# Fitting a nanobody to the helix and sheet of an acetyltransferase

An arginine, long and positively charged, juts from a helix where several of its neighbours are small alanines. Beside that helix lie strands bearing valines and a tryptophan, which lead into a short acidic stretch. This is the site on our target, the [ribosomal protein bS18]-alanine N-acetyltransferase from Actinomycetes, and the binder is a nanobody. All structures and outcomes here are computed predictions, plausible but untested by experiment.

Target sequence: MRRDDLPGVLALEHALFGGQAWSEAMLRAELDDTANRWYVLVEDEGGLAAYAGLAVLGDEAHVMTIGTAPGRQRQGIGRALLRALLAEAELREVRQTVLEVRVDNAAAIALYESEGFEQVAIRKRYYQPEDVDAAVMIRA

Starting nanobody: QVQLQESGGGLVQAGGSLRLSCAASGNIDSSWFMGWYRQAPGKEREFVAAILLPSIKIYADSVKGRFTISRDNAKNTVYLQMNSLKPEDTAVYYCASVGQNYWGQGTQVTVSS

Here is the predicted structure of the unmutated complex.
């Protein structure tokens, strides 16, 4: 993912996450930190299908985002992106991988559990403005 | 048991092309996410490209537009077409099953300036 990709990514980010969508400034900051960030895209003739991002900070990795276009879901793209992020974390020799996810996102939680994540905490009212709790999940 | 064997590496001049092949043996599932990684001298192994389906491909930013990954499930083979090669593409290239932790032994690619 490069700065030239941001218009398409931001459009999909807003479509998927609404009021919780990342700002352009947040995404630019992520892309500028190439040493500690790894962001990837899936594209085809129909345009941007999906994107994902990983942060590696010391011996810990964070799944920062995984977004799949609504018309491209249920094709295994989200799982493929998650596995790519986990493989990158393994190459960087992290001790564990962490993420936050909306507690009401049952599909995402089920995906993460199937790939070895476990819920370890709740962060109350983490997602604003909807005031939704986050499940904190860890994969060792 | 799965074994991955790379081929097609070699010495090429900058601007040239190479095609890498990864033959898989054993019980490989067509739903496996297959890919290429590379390791330059003195550097960490890094992601190059991965494929699940013909329409589901991921490329590293440094190779996007120059490299094309493809897959032939009938032959149990993954390909990496490398065009417009640069000296910085010089590395050992590894075939991998992303998520199943199977790795090939690697093939050397050397791009001379």
């Amino acid at each position: 993912m490069r700065r030239d990709d941001l218009p398409g990514v931001l459009a999909l980010e807003h479509a998927l996450f609404g009021g919780q969508a990342w700002s352009e400034a947040m995404l630019r900051a992520e892309l500028d930190d190439t040493a500690n960030r790894w962001y990837v895209l899936v594209e085809d003739e129909g345009g941007l299908a999906a994107y994902a991002g990983l942060a590696v900070l010391g011996d810990e990795a964070h799944v920062m985002t995984i977004g799949t276009a609504p018309g491209r879901q249920r094709q295994g793209i989200g799982r493929a992106l998650l596995r790519a992020l986990l493989a990158e974390a393994e190459l960087r020799e992290v001790r564990q991988t962490v993420l936050e996810v909306r507690v009401d996102n049952a599909a995402a939680i089920a995906l993460y559990e199937s790939e070895g994540f476990e819920q370890v905490a709740i962060r109350k009212r983490y997602y604003q403005p909807e005031d939704v709790d986050a499940a904190v999940m860890i994969r060792a | 048991q799965v074994q991955l064997q790379e081929s097609g590496g070699g010495l090429v001049q900058a601007g040239g092309s190479l095609r890498l092949s990864c033959a898989a043996s054993g019980n490989i599932d067509s739903s496996w996410f297959m890919g290429w990684y590379r390791q330059a001298p003195g550097k960490e192994r890094e992601f190059v490209a991965a494929i699940l389906l013909p329409s589901i491909k991921i490329y590293a930013d440094s190779v996007k537009g120059r490299f094309t990954i493809s897959r032939d499930n009938a032959k149990n083979t993954v390909y990496l077409q490398m065009n417009s090669l640069k000296p910085e593409d010089t590395a050992v290239y590894y075939c991998a099953s992303v998520g199943q932790n199977y790795w090939g032994q690697g093939t050397q690619v050397t791009v001379s300036s």

Residues are numbered sequentially along each chain, without an antibody numbering scheme.

At the start, two of the nanobody's three binding loops, or CDRs, pack against the site. Phe33 in CDR1 rests on target Ala80 and Ala84. In CDR2, Ile56 meets target Ile77, and Ile58 meets target Val40 and Leu81.

The nanobody's framework also takes part. Its Tyr37 and Trp103 touch target Leu91, Phe47 lies against target Trp38, Asp61 hydrogen-bonds to the backbone of target Met1, and Lys64 forms a salt bridge with target Glu43. Every mutation below is in the nanobody, and each trial is built on and compared with the best design so far.

## The loops facing the helix

What does Phe33→Ile do in CDR1?

Prediction: Computed binding goes down. Phe33 covers target Ala80 and Ala84, and with isoleucine the nanobody cannot be placed confidently. A broad ring may cover this low-lying alanine surface better than a shorter, branched side chain.

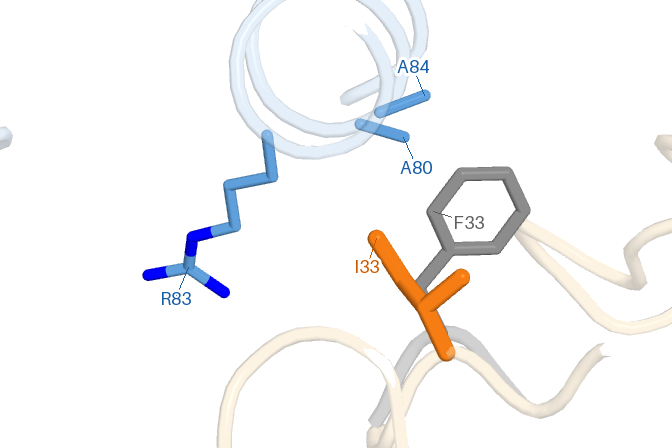
Phe33→Ile near target Ala80, Arg83 and Ala84, with the old side chain in gray, the new one in orange and target residues in blue. Each close-up shows one of several predicted models, with close polar atoms joined by dashes; the description keeps to bonds found in a majority of the models.

How does the design respond to Ser31→Gly + Ser55→Asn, in CDR1 and CDR2?

Prediction: Predicted binding is stronger, and both mutations are carried forward. Ser31 has no consistent partner, whereas the Gly31 backbone hydrogen-bonds to target Arg83, perhaps because glycine can bend in ways other residues cannot. Asn55 gives up serine's faint contacts around the acidic stretch.

Elsewhere, Leu52, Ile56 and Val98 gain packing on target Ala80, Val42 and Ala87, respectively, while Phe33 leaves target Ala80 and Ile58 leaves target Leu81. Neither mutation can be credited alone.

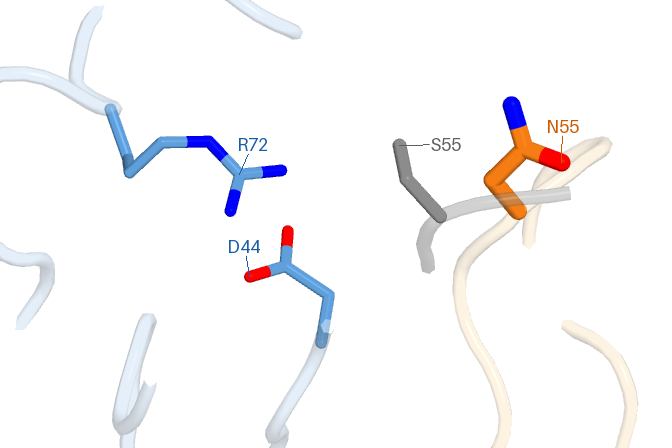
Ser55→Asn beside target Asp44 and Arg72.

What follows from Leu52→Ile + Asn101→Tyr, in CDR2 and CDR3?

Prediction: Computed binding drops sharply. Beforehand, Leu52 rests on target Ala80 and Asn101 grazes target Glu90. The variant has no reliable placement, so contacts cannot tell us whether the shifted branch or the added ring is responsible.

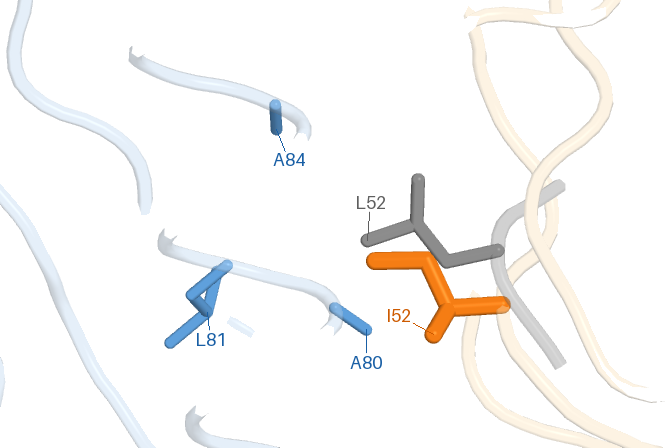
Leu52→Ile with target Ala80, Leu81 and Ala84.

What about Gly31→Leu on its own?

Prediction: Predicted binding is much weaker. The model no longer settles on a pose, leaving no dependable counterpart to glycine's hydrogen bond with target Arg83. Leucine may crowd the loop or restrict the backbone shape that the bond requires.

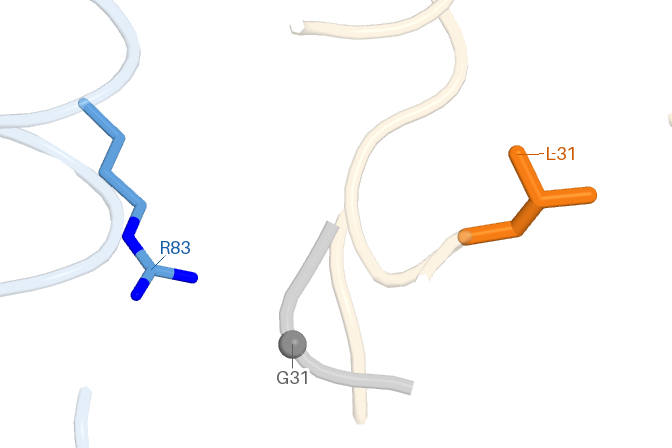
Gly31→Leu, laid onto the earlier pose, next to target Arg83.

Where does Ser30→Val + Val98→Ile, in CDR1 and CDR3, take the design?

Prediction: Computed binding goes up substantially, making this the best design so far. Position 30 has no steady target contact before or after. Position 98, now one carbon larger, shifts from target Ala87 to Ala84. In CDR1, Trp32 gains packing on target Arg83, and Phe33 on Ala80 and Leu81, although Ile56 loses target Val42. A snugger fit along the helix is a plausible reason, but each mutation's share is unknown.

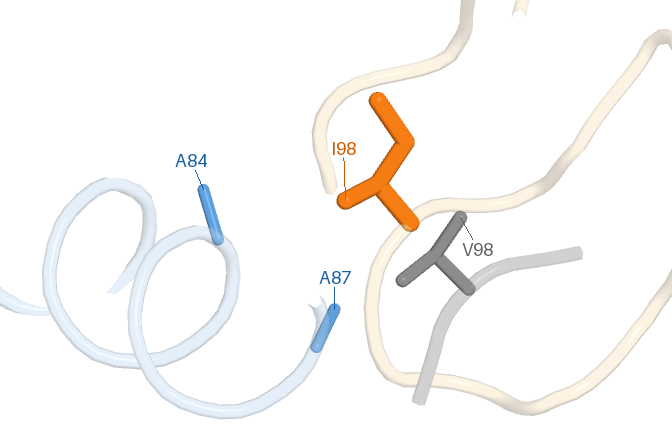
Val98→Ile beside target Ala84 and Ala87.

## Around target Arg83 and Ala84

What happens with the polar pair Leu52→Asp + Gly99→Asn?

Prediction: The pair gives weaker predicted binding. Leu52 touches target Ile77 and Ala80 at this stage; aspartate keeps Ala80 and forms a salt bridge with Arg83. In CDR3, Asn99 loses glycine's light touch on target Arg83 and Ala87.

Phe33 trades target Leu81 for Arg83 and Ala84, and Ile56 gains target Gly76, but both Gly31 and Trp32 let go of Arg83. The new salt bridge apparently does not repay what is lost.

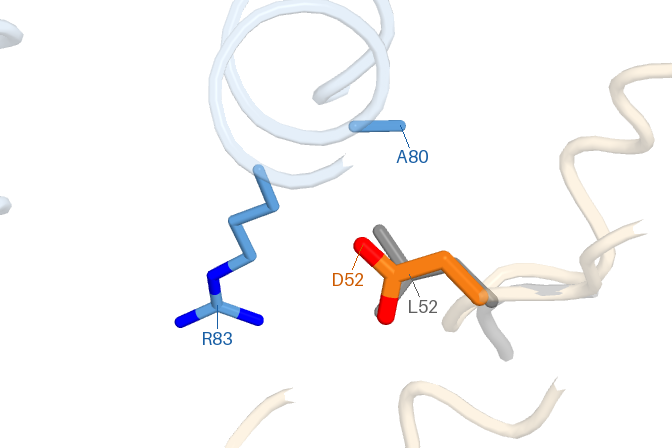
Leu52→Asp with target Ala80 and Arg83, the old binder laid onto the new pose.

How does Ile58→Pro + Gly99→Arg fare?

Prediction: Computed binding falls steeply, and no trustworthy pose emerges. Ile58 normally lies on target Val40 and Val42, and proline could distort that stretch of backbone. Arg99 would also bring a positive charge near target Arg83. Either could be to blame.

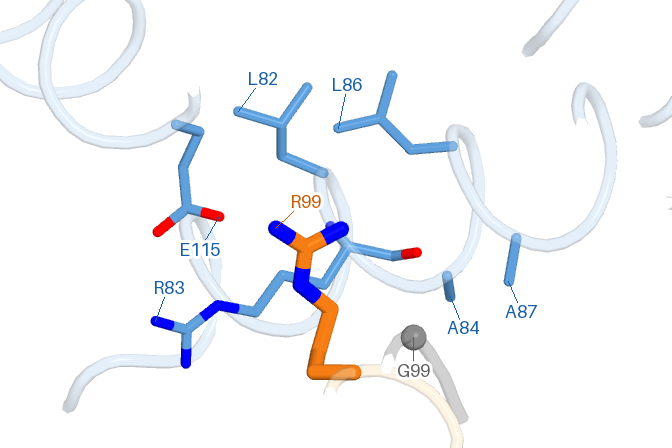
Gly99→Arg, laid onto the earlier pose, near target Arg83, Leu86, Ala87 and Glu115.

What is the effect of adding one methyl group, Gly31→Ala?

Prediction: Predicted binding is far weaker. Position 31 loses its hydrogen bond to target Arg83, and the disturbance spreads: Ile98 leaves target Ala84, Phe33 leaves target Leu81, and Lys57 loses a backbone-to-backbone hydrogen bond with target Glu43. New contacts from Phe33 to target Arg83 and Ile56 to target Val42 do not compensate. Together with the leucine trial, this suggests the loop depends on glycine's flexibility or tiny size.

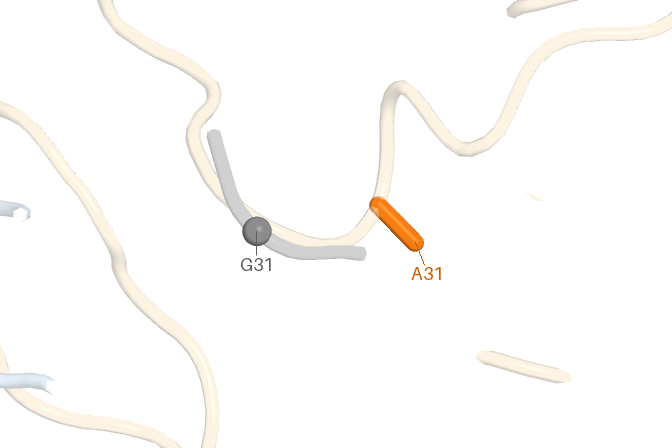
Gly31→Ala, the old binder laid onto the new pose, with no target residue near enough to draw.

And what of Ile98→Ala in CDR3?

Prediction: Computed binding goes down a long way, and the nanobody's position becomes uncertain. Ile98 rests on target Ala84. Because that partner is so short, the binder probably has to supply the reach, which another alanine lacks.

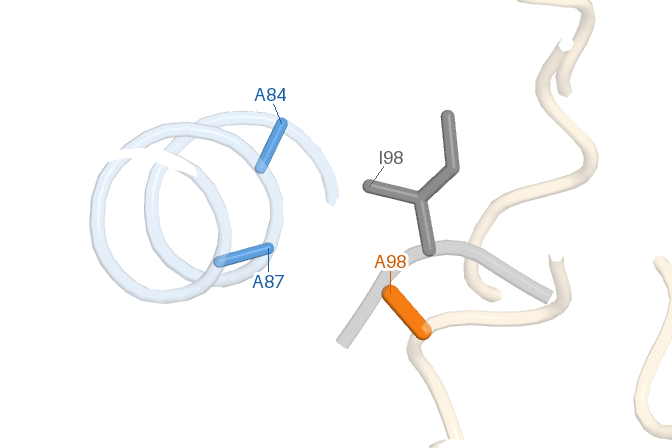
Ile98→Ala, laid onto the earlier pose, with target Ala84 and Ala87.

What do two methionines, Ile56→Met + Gly99→Met, bring?

Prediction: They make predicted binding much weaker. Met56 keeps target Ile77 and adds Val42, Asp44, Ala49 and Arg72, while Met99 packs against target Arg83. However, Gly31 loses its bond to that arginine, Phe33 swaps target Leu81 for Ala84, and Ile98 slips from target Ala84 to Ala87. The extra contacts may come at the cost of the loops' fit on the helix.

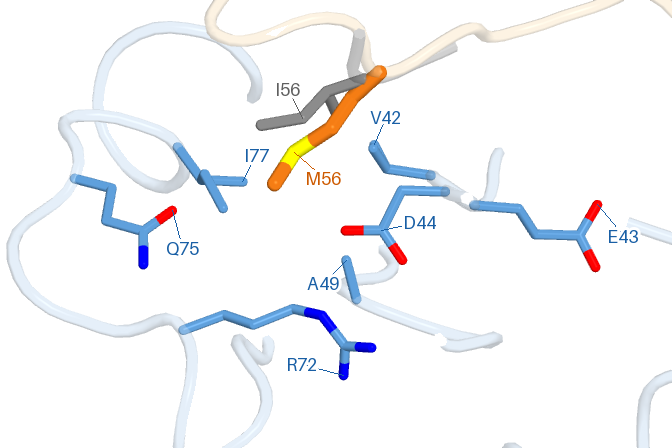
Ile56→Met among target Val42, Asp44, Ala49, Arg72 and Ile77.

How does Gly31→Ile + Leu52→Tyr compare?

Prediction: There is a large fall in computed binding. The mutations replace the glycine that bonds to target Arg83 and the leucine that touches target Ile77 and Ala80, and no clear pose results. Earlier trials suggest that losing glycine could be enough, so tyrosine's own effect is unknown.

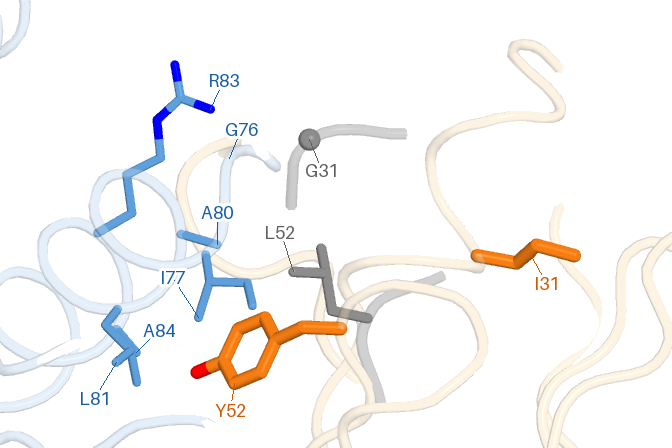
Gly31→Ile + Leu52→Tyr, laid onto the earlier pose, near target Ile77, Ala80 and Arg83.

What comes of Phe33→His + Gly99→His?

Prediction: Predicted binding weakens greatly, with no convincing placement. Histidine keeps a ring at position 33, but a smaller, more polar one that may suit target Ala80 and Leu81 poorly. His99 also adds bulk where glycine only skims target Arg83 and Ala87.

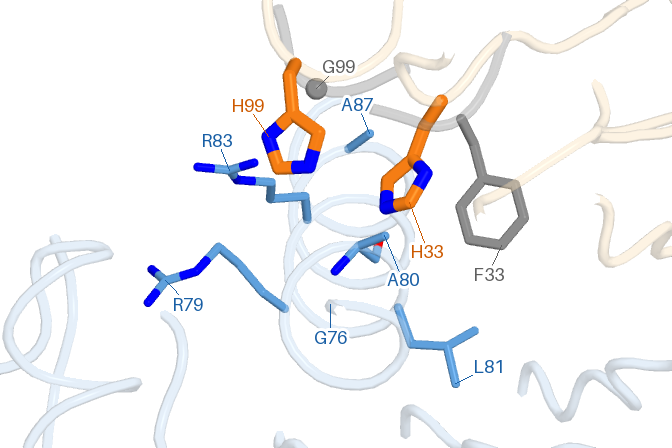
Phe33→His + Gly99→His, laid onto the earlier pose, with target Ala80, Leu81, Arg83 and Ala87.

## CDR2, between helix and strand

What does Leu52→Trp + Asn55→Arg change?

Prediction: Computed binding goes down markedly. Asn55 sits at the fringe of target Glu43, Asp44 and Glu45, where a positive charge looks reasonable. Tryptophan, though, may be too large for leucine's place against target Ile77 and Ala80. With no dependable pose, the two effects cannot be separated.

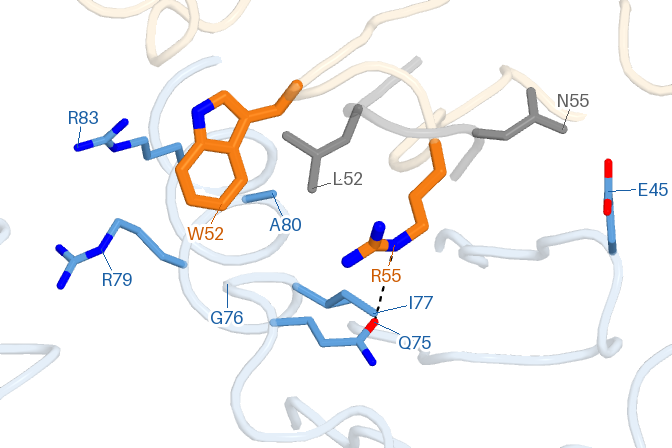
Leu52→Trp + Asn55→Arg near target Glu45, Ile77, Ala80 and Arg83.

What happens when a side-chain branch moves, as in Ile56→Leu?

Prediction: Predicted binding is much stronger, and Leu56 joins the best design so far. Where isoleucine packs only against target Ile77, leucine also reaches Val42 and Asp44. Phe33 meanwhile shifts from target Leu81 to Val42. The two side chains are the same size, so shape is the likely explanation: branching farther from the backbone seems to help leucine bridge helix and strand.

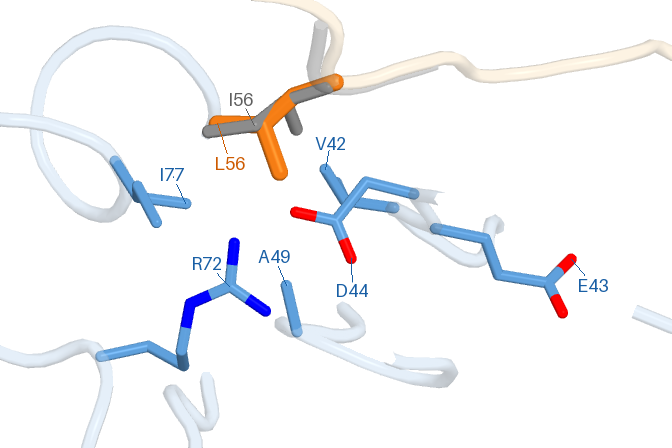
Ile56→Leu among target Val42, Asp44, Ala49 and Ile77.

How about the conservative pair Leu52→Ile + Lys57→Arg?

Prediction: Computed binding drops heavily. The mutated residues' own contacts do not explain it, since position 52 still touches target Ala80 and the backbone at 57 still bonds to target Glu43. The losses appear in CDR1, where Gly31 and Trp32 release target Arg83 and Phe33 leaves target Val42. Ile52 is a suspect, having appeared in an earlier large drop, but neither trial isolates it.

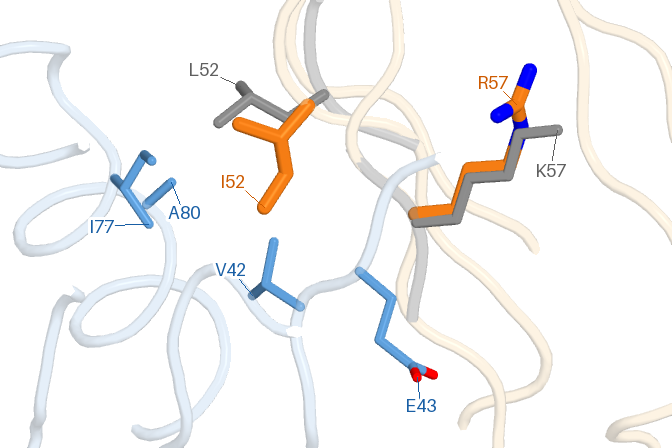
Leu52→Ile + Lys57→Arg with target Val42, Glu43, Ile77 and Ala80.

What is the result of Phe33→Val + Ile58→Met?

Prediction: This variant's predicted binding is weaker. Val33 keeps target Ala80 but loses Val42, while Met58 keeps target Val40 and Val42 and adds Leu81. Leu52 gains target Val42, and framework Arg45 gains target Leu91. On the helix, Ile98 moves from target Ala84 to Arg83, which Gly31 and Trp32 no longer hold. As with isoleucine at 33, the missing ring may be the problem, though Met58 could contribute.

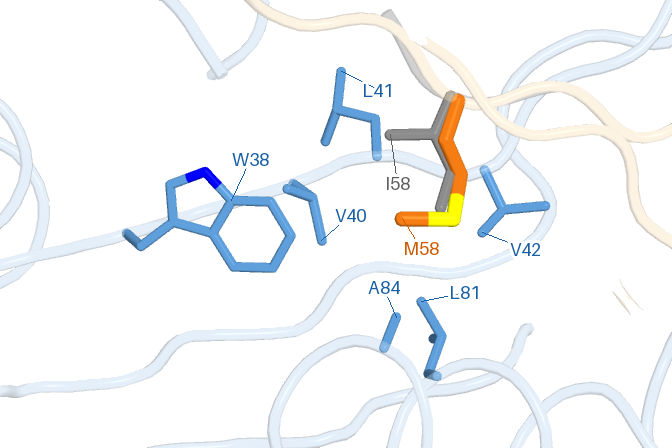
Ile58→Met near target Trp38, Val40, Val42 and Leu81.

How does Leu56→Met + Gly99→Tyr turn out?

Prediction: Computed binding goes down by a wide margin. Met56 retains target Val42 and Ile77 but loses Asp44. Tyr99 packs against target Arg83, which glycine only brushes, and hydrogen-bonds to target Glu115, while Ile98 gains target Ala87. Yet Gly31 loses its bond, and Phe33 exchanges target Val42 and Ala80 for Ala84. As in the double-methionine trial, a large residue at 99 may compete with CDR1 for the arginine, although both variants also carry Met56.

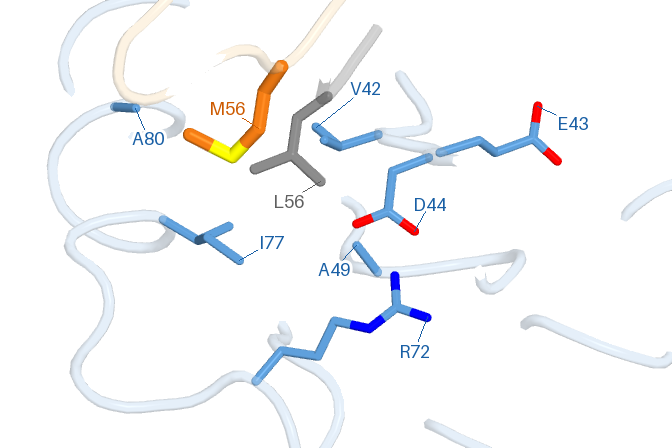
Leu56→Met among target Val42, Asp44, Arg72 and Ile77.

## The whole interface

The best design overall carries Ser30→Val + Ser31→Gly + Ser55→Asn + Ile56→Leu + Val98→Ile. Its predicted binding is much stronger than the starting nanobody's, and its interface is modelled with confidence.

Final nanobody: QVQLQESGGGLVQAGGSLRLSCAASGNIDVGWFMGWYRQAPGKEREFVAAILLPNLKIYADSVKGRFTISRDNAKNTVYLQMNSLKPEDTAVYYCASIGQNYWGQGTQVTVSS

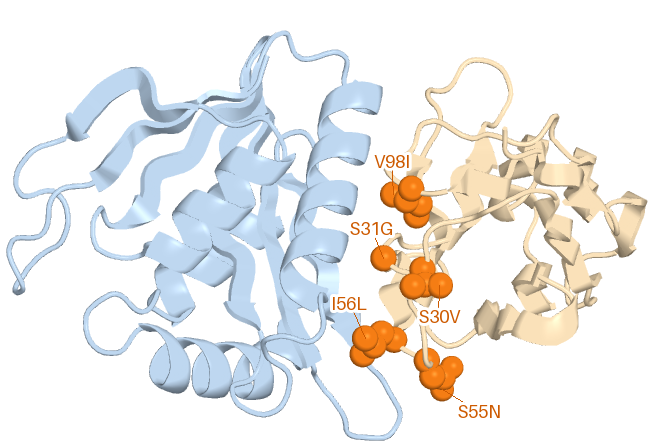
The final complex, with the target in pale blue, the nanobody in pale orange and side chains that differ from the start as orange spheres.

Along the helix, the predictions favor glycine at binder position 31, with its backbone bonded to target Arg83 and Trp32 packed against the same arginine. The target's alanines appear to want sizeable hydrophobic partners: Phe33 spanning target Ala80 and Val42, Leu52 on Ala80, and Ile98 on Ala84.

Toward the strands, they favor leucine at 56 against target Val42, Asp44 and Ile77, alongside Ile58 on target Val40 and Val42 and the Lys57 backbone paired with target Glu43. The framework contacts persist, though no trial mutates them: aromatic Tyr37 and Trp103 on target Leu91, Phe47 on target Trp38, Asp61 at target Met1 and Arg2, and Lys64 with target Glu43.

The predictions argue most directly against adding a side chain at 31, removing the ring at 33 or shrinking 98 to alanine. Replacing Leu52, Ile58 or Gly99, or putting methionine at 56, also looks unfavorable, though that evidence comes only from paired mutations. Above all, they favor preserving CDR1's hold on target Arg83, since every variant that gives it up has weaker predicted binding, whatever contacts it gains elsewhere.